Nanobody design against a Leifsonia DUF2625 family protein

Target, a DUF2625 family protein from Leifsonia (possibly one domain of it): MAGLQLTEWSTLGAIAVHTGGLLLDNRWLRMLGGGAHGLPALAEQNSLESSRSHLVVAFDVLGGQFAIDGGGLGIAAGEVCYWGPDTLAWSGIGVGYSAFLRWALGGGLAEFYGSLRWEGWQEENRVLRMDQGWSLYPPPFAEQGKDANAVSRASVPFGELLGFYADVARQL

Starting nanobody (VHH): QVQLQESGGGLVQAGGSLRLSCVASGRSISGDLNVWFRQAPGKERKFVAAIFRESTLYAESVKGRFTISRDNAKNTVHLQMNSLKPEDTAVYYCHSYSIPDKEGYWGKGTQVTVSS

The predicted pose of the binder on its target:
Amino acid sequence: MAGLQLTEWSTLGAIAVHTGGLLLDNRWLRMLGGGAHGLPALAEQNSLESSRSHLVVAFDVLGGQFAIDGGGLGIAAGEVCYWGPDTLAWSGIGVGYSAFLRWALGGGLAEFYGSLRWEGWQEENRVLRMDQGWSLYPPPFAEQGKDANAVSRASVPFGELLGFYADVARQL
Amino acid sequence: QVQLQESGGGLVQAGGSLRLSCVASGRSISGDLNVWFRQAPGKERKFVAAIFRESTLYAESVKGRFTISRDNAKNTVHLQMNSLKPEDTAVYYCHSYSIPDKEGYWGKGTQVTVSS
């Protein structure tokens, strides 16, 4: 907390102080907080230095990330952006953290993730551990991976999934 | 013409080891996304492991037992399979995906059979 200069008076600060994190939409979206349930704390995931670029606030089970643009993403400082295996690039969602949280809690994830989800994903996701993610192949960034119902799926260690996609993105 | 040829499959008892090789010809695969898949009879083809540059990714079902590696000098991808179980029985396929060309290449497969 102190390292990020967050207080309980902001929405993000309230999440960080009063929750260990939130699991939304059948544990698909893992919102970071003070640290619990196998999720890193916001302060563990981010530093003051790295947060000048962007502040990671959530992960999804496919290795996607939501982050607040600190100015380093060059999209819209103060707004939430998404980086996912479908584009391997940051794009803005057009709102700040408070509106993002309301949207995620209010059912917005179903439409947002529609093309990245497959029939039966809820049941499959129930057995996924918090240190795992789903590897899709062909990957969502490939033309052949655009239909999530037509791809192979495997549970994989989450840290490996993140590192693997980061390496692929650096080659694009 | 790009070709991938797997070898090293066979019959092994549970607890044993096999080393699969996938030799590529027609192009260098050192910059590719290289993947091993397996397909059990009557089942869909399933991801096993991937390697891209220095990074590896393993299905949870094989993590700690299988190791993917690449020998760029020999243009070859390997899968070291230890502590084999009957459920590892499948045809194993290698796949190489060229990110710049947006093209993938499949091998013909090699049978691995693990008996109890």

The site combined a helical face (E160, L161, F164, D167, V168, Q171), strand residues (Y137 and A154 to P157), and the stretch from F141 to Q144. At the start, the nanobody's CDR2 lay along the helix, CDR1 and CDR3 met Y137, and framework residues lined the strands. Numbering is sequential along each chain, with no antibody scheme applied, so residues numbered up to 116 here are the binder's and higher ones are the target's.

All structures and outcomes were computed, by predicting each complex and scoring its interface, and none was measured. Each mutant was made from, and compared with, the working design, meaning the best one up to that point.

Mutant 1. R53→T in CDR2 was paired with Y97→D in CDR3. R53 had hydrogen-bonded to target Q171, and Y97 had rested against A142. The mutant ranked far worse than the starting design and was dropped. It could not be placed reliably on the target. Threonine may have been too short to reach Q171, and aspartate put a charge where a ring had covered a nonpolar side chain.

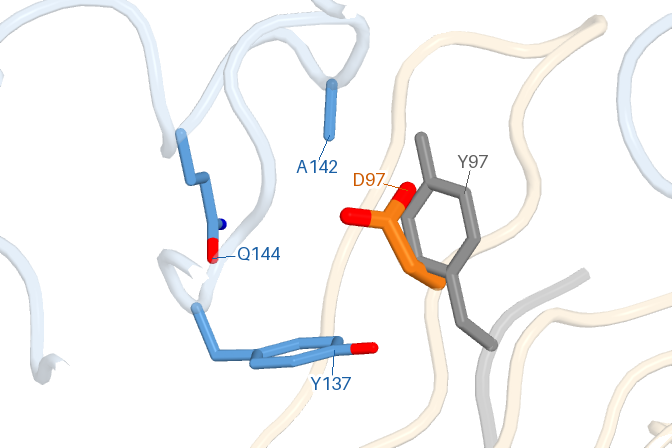
Y97→D with target Y137, A142 and Q144, showing the old side chain in gray, the new one in orange and the target's residues in blue. These views use one predicted model apiece and draw its polar contacts as dashes; the text goes by what most predictions agree on, which may be fewer bonds.

Mutant 2. L57→N and A59→L were both in CDR2. L57 had nestled among target V156, E160, L161 and F164, while A59 only grazed A154 to V156. The pair was far inferior by the score, with no dependable binding position. A polar amide probably suited the largely hydrophobic surroundings of L57 poorly, though crowding from the larger residue at 59 could also have contributed.

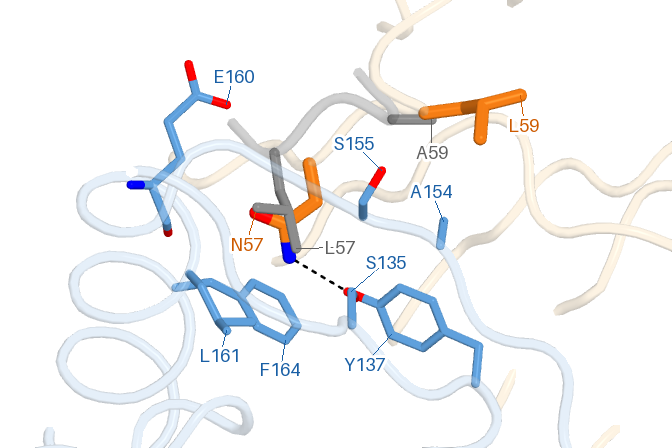
L57→N and A59→L with target S135, Y137, A154, S155, E160, L161 and F164.

Mutant 3. F52→Y in CDR2 was combined with Y97→D. F52 had lain across target F164, D167, V168 and Q171, and Y97 against A142. The result was expected to be a much weaker binder, and its placement was uncertain. Y97→D had now appeared in two poor mutants, making it a suspect, but the added hydroxyl at 52 may also have fitted badly against the helix.

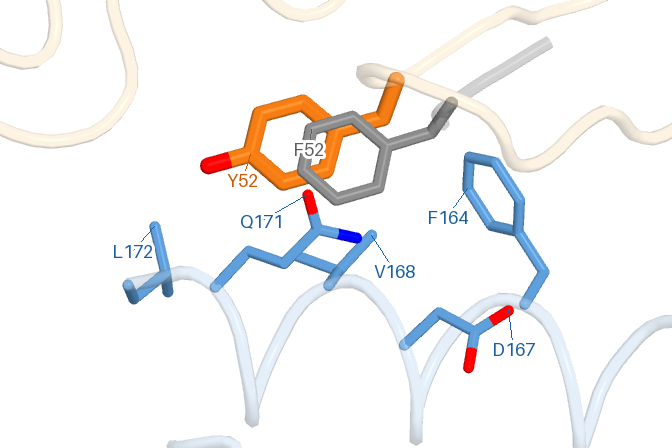
F52→Y with target F164, D167, V168, Q171 and L172.

Mutant 4. A50→L and L57→R altered two CDR2 residues that touched target F164, with L57 also meeting V156, E160 and L161. This mutant ranked far worse, and no trustworthy complex emerged. Arginine could in principle pair with E160, but here it probably brought a charge into a hydrophobic patch. Leucine at 50 may also have needed more room than there was.

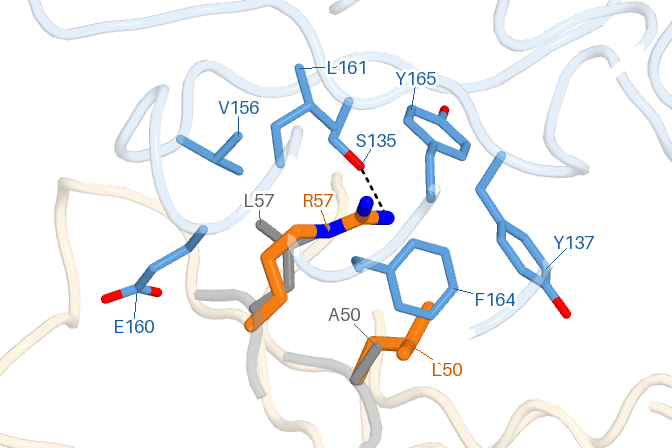
L57→R and A50→L with target S135, Y137, V156, E160, L161, F164 and Y165.

Mutant 5. L33→N in CDR1 came with F52→L. L33 had touched target Y137 and F164, and F52 had covered the helix from F164 to Q171. By the score the mutant was far inferior, and the prediction did not settle on a binding position. Both changes reduced hydrophobic surface next to the target's aromatic rings, which was the likely cost.

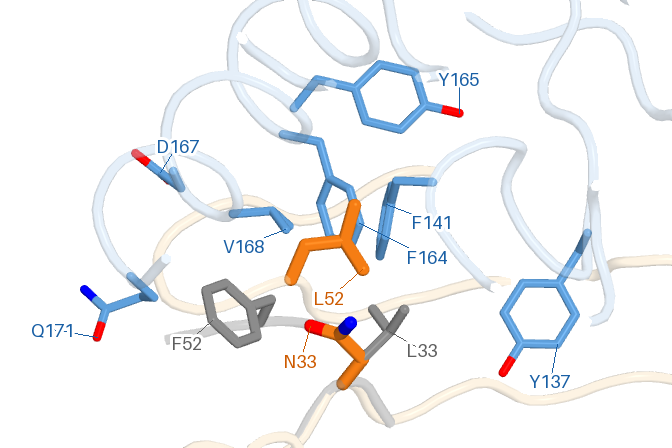
F52→L and L33→N, overlaid on the earlier design's pose, with target Y137, F141, F164, Y165, D167, V168 and Q171.

Mutant 6. L33→F was paired with K102→D in CDR3. L33 had contacted target Y137 and F164, whereas K102 only brushed Q144. The mutant ranked better and became the working design. F33 kept the leucine's partners and also reached F141 and V168, suggesting that the ring filled this hydrophobic cluster more completely. D102 lay against E143 and made a backbone hydrogen bond to Q144, and Y97 now touched Q144 too. Meanwhile A50 lost F164, F52 lost D167, and Y58 lost its backbone hydrogen bond to E160. Either change could have supplied the gain.

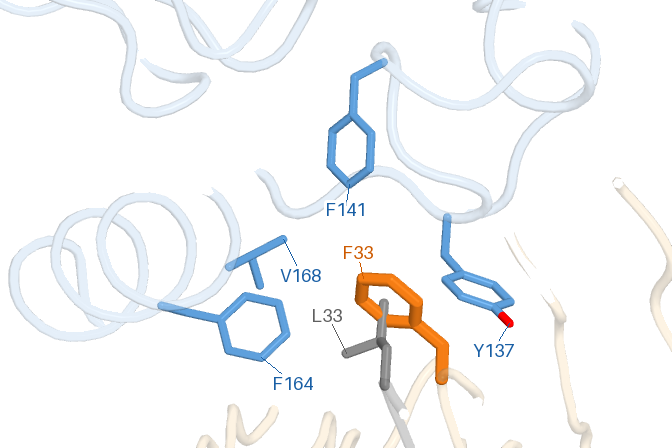
L33→F with target Y137, F141, F164 and V168.

Mutant 7. S55→Y in CDR2 was made alongside Y97→Q. S55 had sat against target F164 and D167, hydrogen-bonding to D167 and Q171, and Y97 had covered A142 and Q144. The mutant was expected to be a far weaker binder than the working design and had no reliable pose. Tyrosine was probably too bulky so close to the helix, and glutamine gave up the flat aromatic surface at 97.

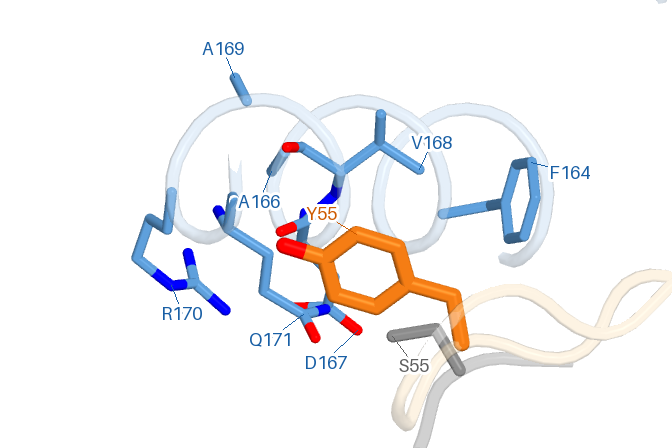
S55→Y, overlaid on the earlier design's pose, with target F164, A166, D167, V168, A169, R170 and Q171.

Mutant 8. S55→E was combined with I99→A in CDR3. S55 had hydrogen-bonded to target D167 and Q171, while I99 made only glancing contact with F141 and A142. The pair ranked far worse and could not be positioned with confidence. A longer, negatively charged side chain beside D167 plausibly caused crowding and repulsion, although trimming I99 may have mattered too.

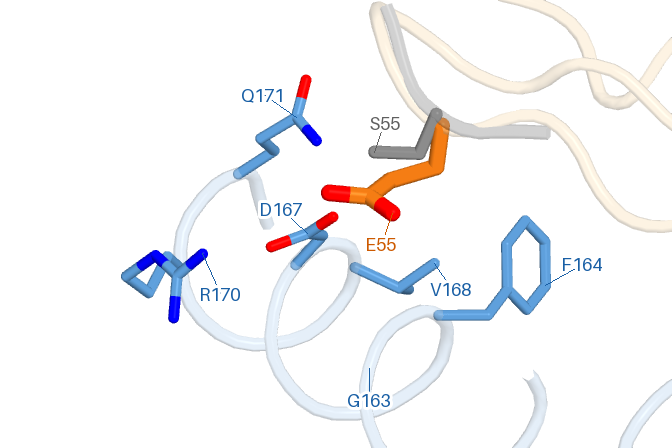
S55→E, overlaid on the earlier design's pose, with target G163, F164, D167, V168, R170 and Q171.

Mutant 9. F33→Y and L57→G changed the residues that met target Y137, F141, F164 and V168 (F33) and V156, E160, L161 and F164 (L57). The outcome was far inferior by the score. The nanobody adopted a different pose, in which Y33 kept only Y137 and F164, and G57 just skimmed Y137 and P138. Removing the leucine side chain probably took away an anchor, so the result said little about the tyrosine itself.

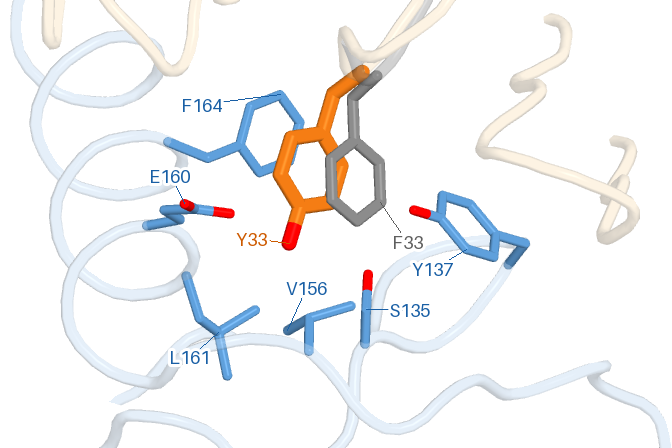
F33→Y, with the old binder overlaid on the new pose, and target S135, Y137, V156, E160, L161 and F164.

Mutant 10. S55→Y was tried with L57→A. S55 had faced target F164, D167 and Q171, and L57 had occupied the patch around V156 and L161. This mutant was expected to be a much weaker binder, and its docking was unresolved. Alanine, though nonpolar, was probably too small for that patch, and tyrosine may again have crowded the helix.

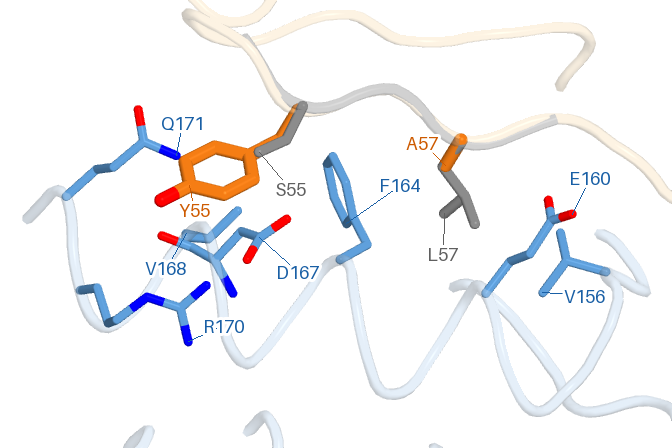
S55→Y and L57→A, overlaid on the earlier design's pose, with target V156, E160, F164, D167, V168, R170 and Q171.

Mutant 11. R53→K was paired with S55→A. R53 had leaned on target Q171 and hydrogen-bonded to its backbone, and S55 had hydrogen-bonded to D167 and Q171. The mutant was superior by the score, and both changes were carried forward. K53 preserved the arginine's contacts, A55 stayed against F164 and D167, and the binder's E54 gained a backbone hydrogen bond to Q171. The serine's hydrogen bonds were thus dispensable, suggesting that small size mattered more than polarity at 55.

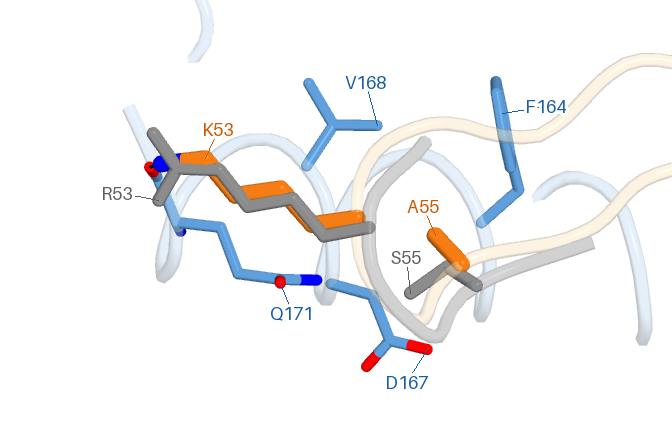
S55→A and R53→K with target F164, D167, V168 and Q171.

Mutant 12. Y58→E in CDR2 came with D102→L. Y58 had only lightly touched target V156 and P157, while D102 lay against E143 and Q144, with a backbone hydrogen bond to the latter. The mutant ranked far worse and gave no credible pose. Glutamate at 58 may have been repelled by target E160, and leucine may have suited the polar surface near 102 poorly.

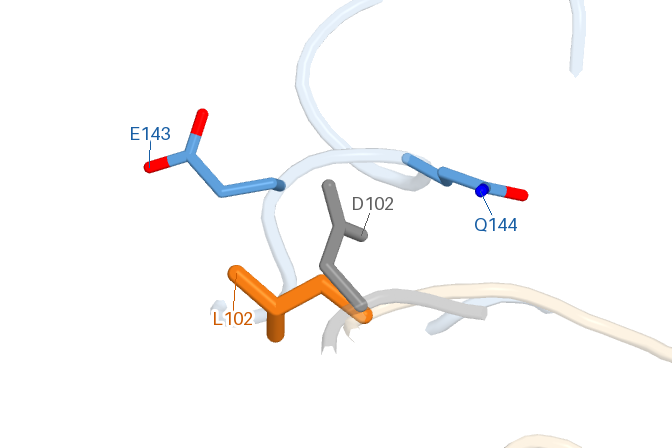
D102→L, overlaid on the earlier design's pose, with target E143 and Q144.

Mutant 13. T56→I and Y58→R changed two CDR2 residues on the fringe of the interface, T56 near target F164 and Y58 near V156 and P157. The result was expected to be a stronger binder and became the working design. R58 formed a salt bridge and a backbone hydrogen bond with E160, while I56 only grazed E160 and F164. Framework K63 gave up its own salt bridge to E160 and lay against P157, and E54 lost its bond to Q171. The new pairing with E160 was the likelier source of the gain, though it was not isolated.

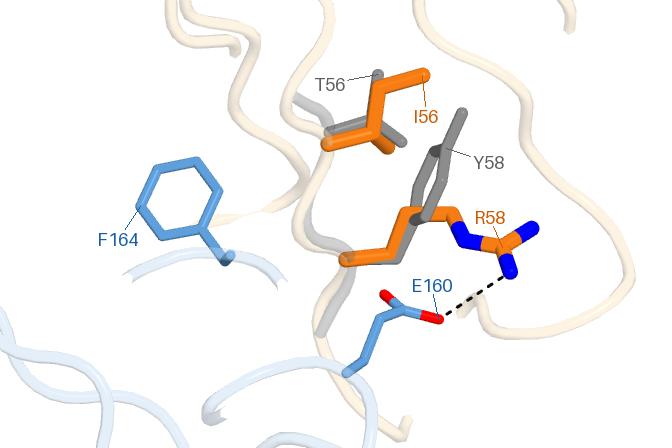
Y58→R and T56→I with target E160 and F164.

Mutant 14. K53→N was combined with R58→A. K53 had hydrogen-bonded to the backbone of target Q171, and R58 had paired with E160. The mutant was inferior by the score and was not kept. N53 still touched and hydrogen-bonded to Q171, but A58 lost E160 and merely brushed V156 and P157. K63 resumed its salt bridge to E160, apparently without making up the difference. This supported a role for R58, although the change at 53 could have shared the cost.

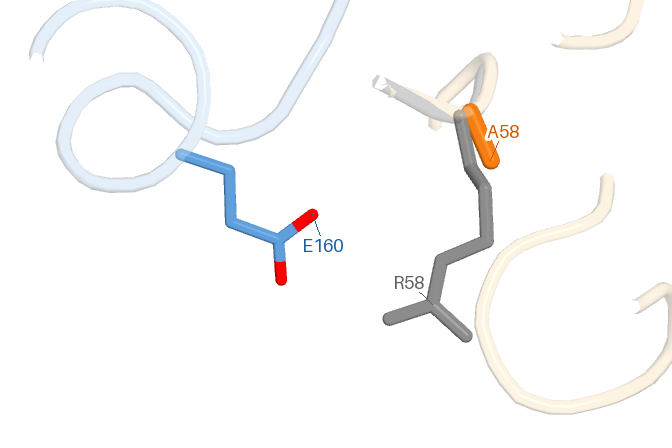
R58→A with target E160.

Mutant 15. F33→M was made with A59→I. F33 had contacted target Y137, F141, F164 and V168, and A59 had skimmed S155 and V156. The pair ranked far worse. M33 reached only Y137 and F164, and I59 made just marginal contact with A154 to P157. F52 gained F164, while framework F37 lost S152. Flexible methionine probably filled the cluster less well than the ring, and branched isoleucine may have disturbed the fit along the strand.

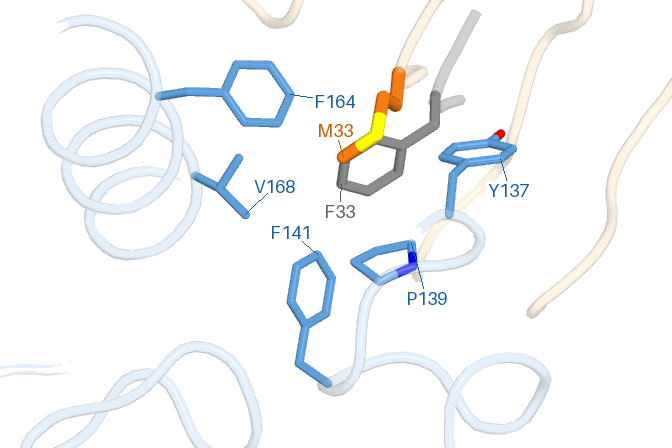
F33→M with target Y137, P139, F141, F164 and V168.

Mutant 16. A59→E was paired with D102→A. A59 had been in slight contact with target S155 and V156, and D102 had touched E143 and made a backbone hydrogen bond to Q144. The mutant was expected to be a weaker binder and was set aside. A102 kept both interactions, so they did not require aspartate, and E59 only grazed A154 to V156. The contacts did not explain the decline.

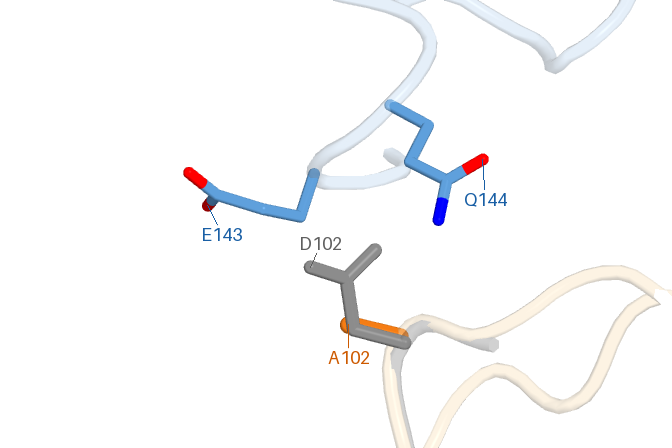
D102→A with target E143 and Q144.

The best design overall was mutant 13, which carried L33→F, R53→K, S55→A, T56→I, Y58→R and K102→D. It ranked far better than the starting nanobody, and its interface was predicted with confidence.

Final sequence: QVQLQESGGGLVQAGGSLRLSCVASGRSISGDFNVWFRQAPGKERKFVAAIFKEAILRAESVKGRFTISRDNAKNTVHLQMNSLKPEDTAVYYCHSYSIPDDEGYWGKGTQVTVSS

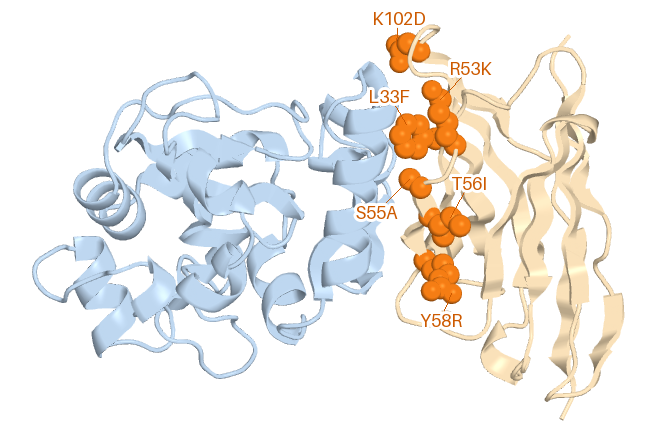
The whole final complex, with the target in pale blue, the binder in pale orange and the side chains that differ from the start as orange spheres.

Because changes always came in pairs, the preferences at single positions remained inferences. The predictions favored a hydrophobic core, with phenylalanine at binder position 33 against target Y137, F141, F164 and V168, and leucine at 57 against V156, L161 and F164. They also favored keeping the aromatic F52 by V168 and Q171, and Y97 over A142 and Q144. Around this core they favored a small residue at 55, a long basic one at 53 reaching Q171, and arginine at 58 to pair with E160. Position 102 kept its contacts with either aspartate or alanine. The untested V35, F37 and H95 against Y137, F47 against A154, and E60 paired with R129 and S155 completed the main contacts.

The predictions disfavored mutants with polar or very small residues at 57, polar or flexible ones at 33, bulky ones at 55, anything larger than alanine at 59, or no ring at 97. They also disfavored those with a new negative charge at 55 or 58, facing the target's acidic D167 and E160.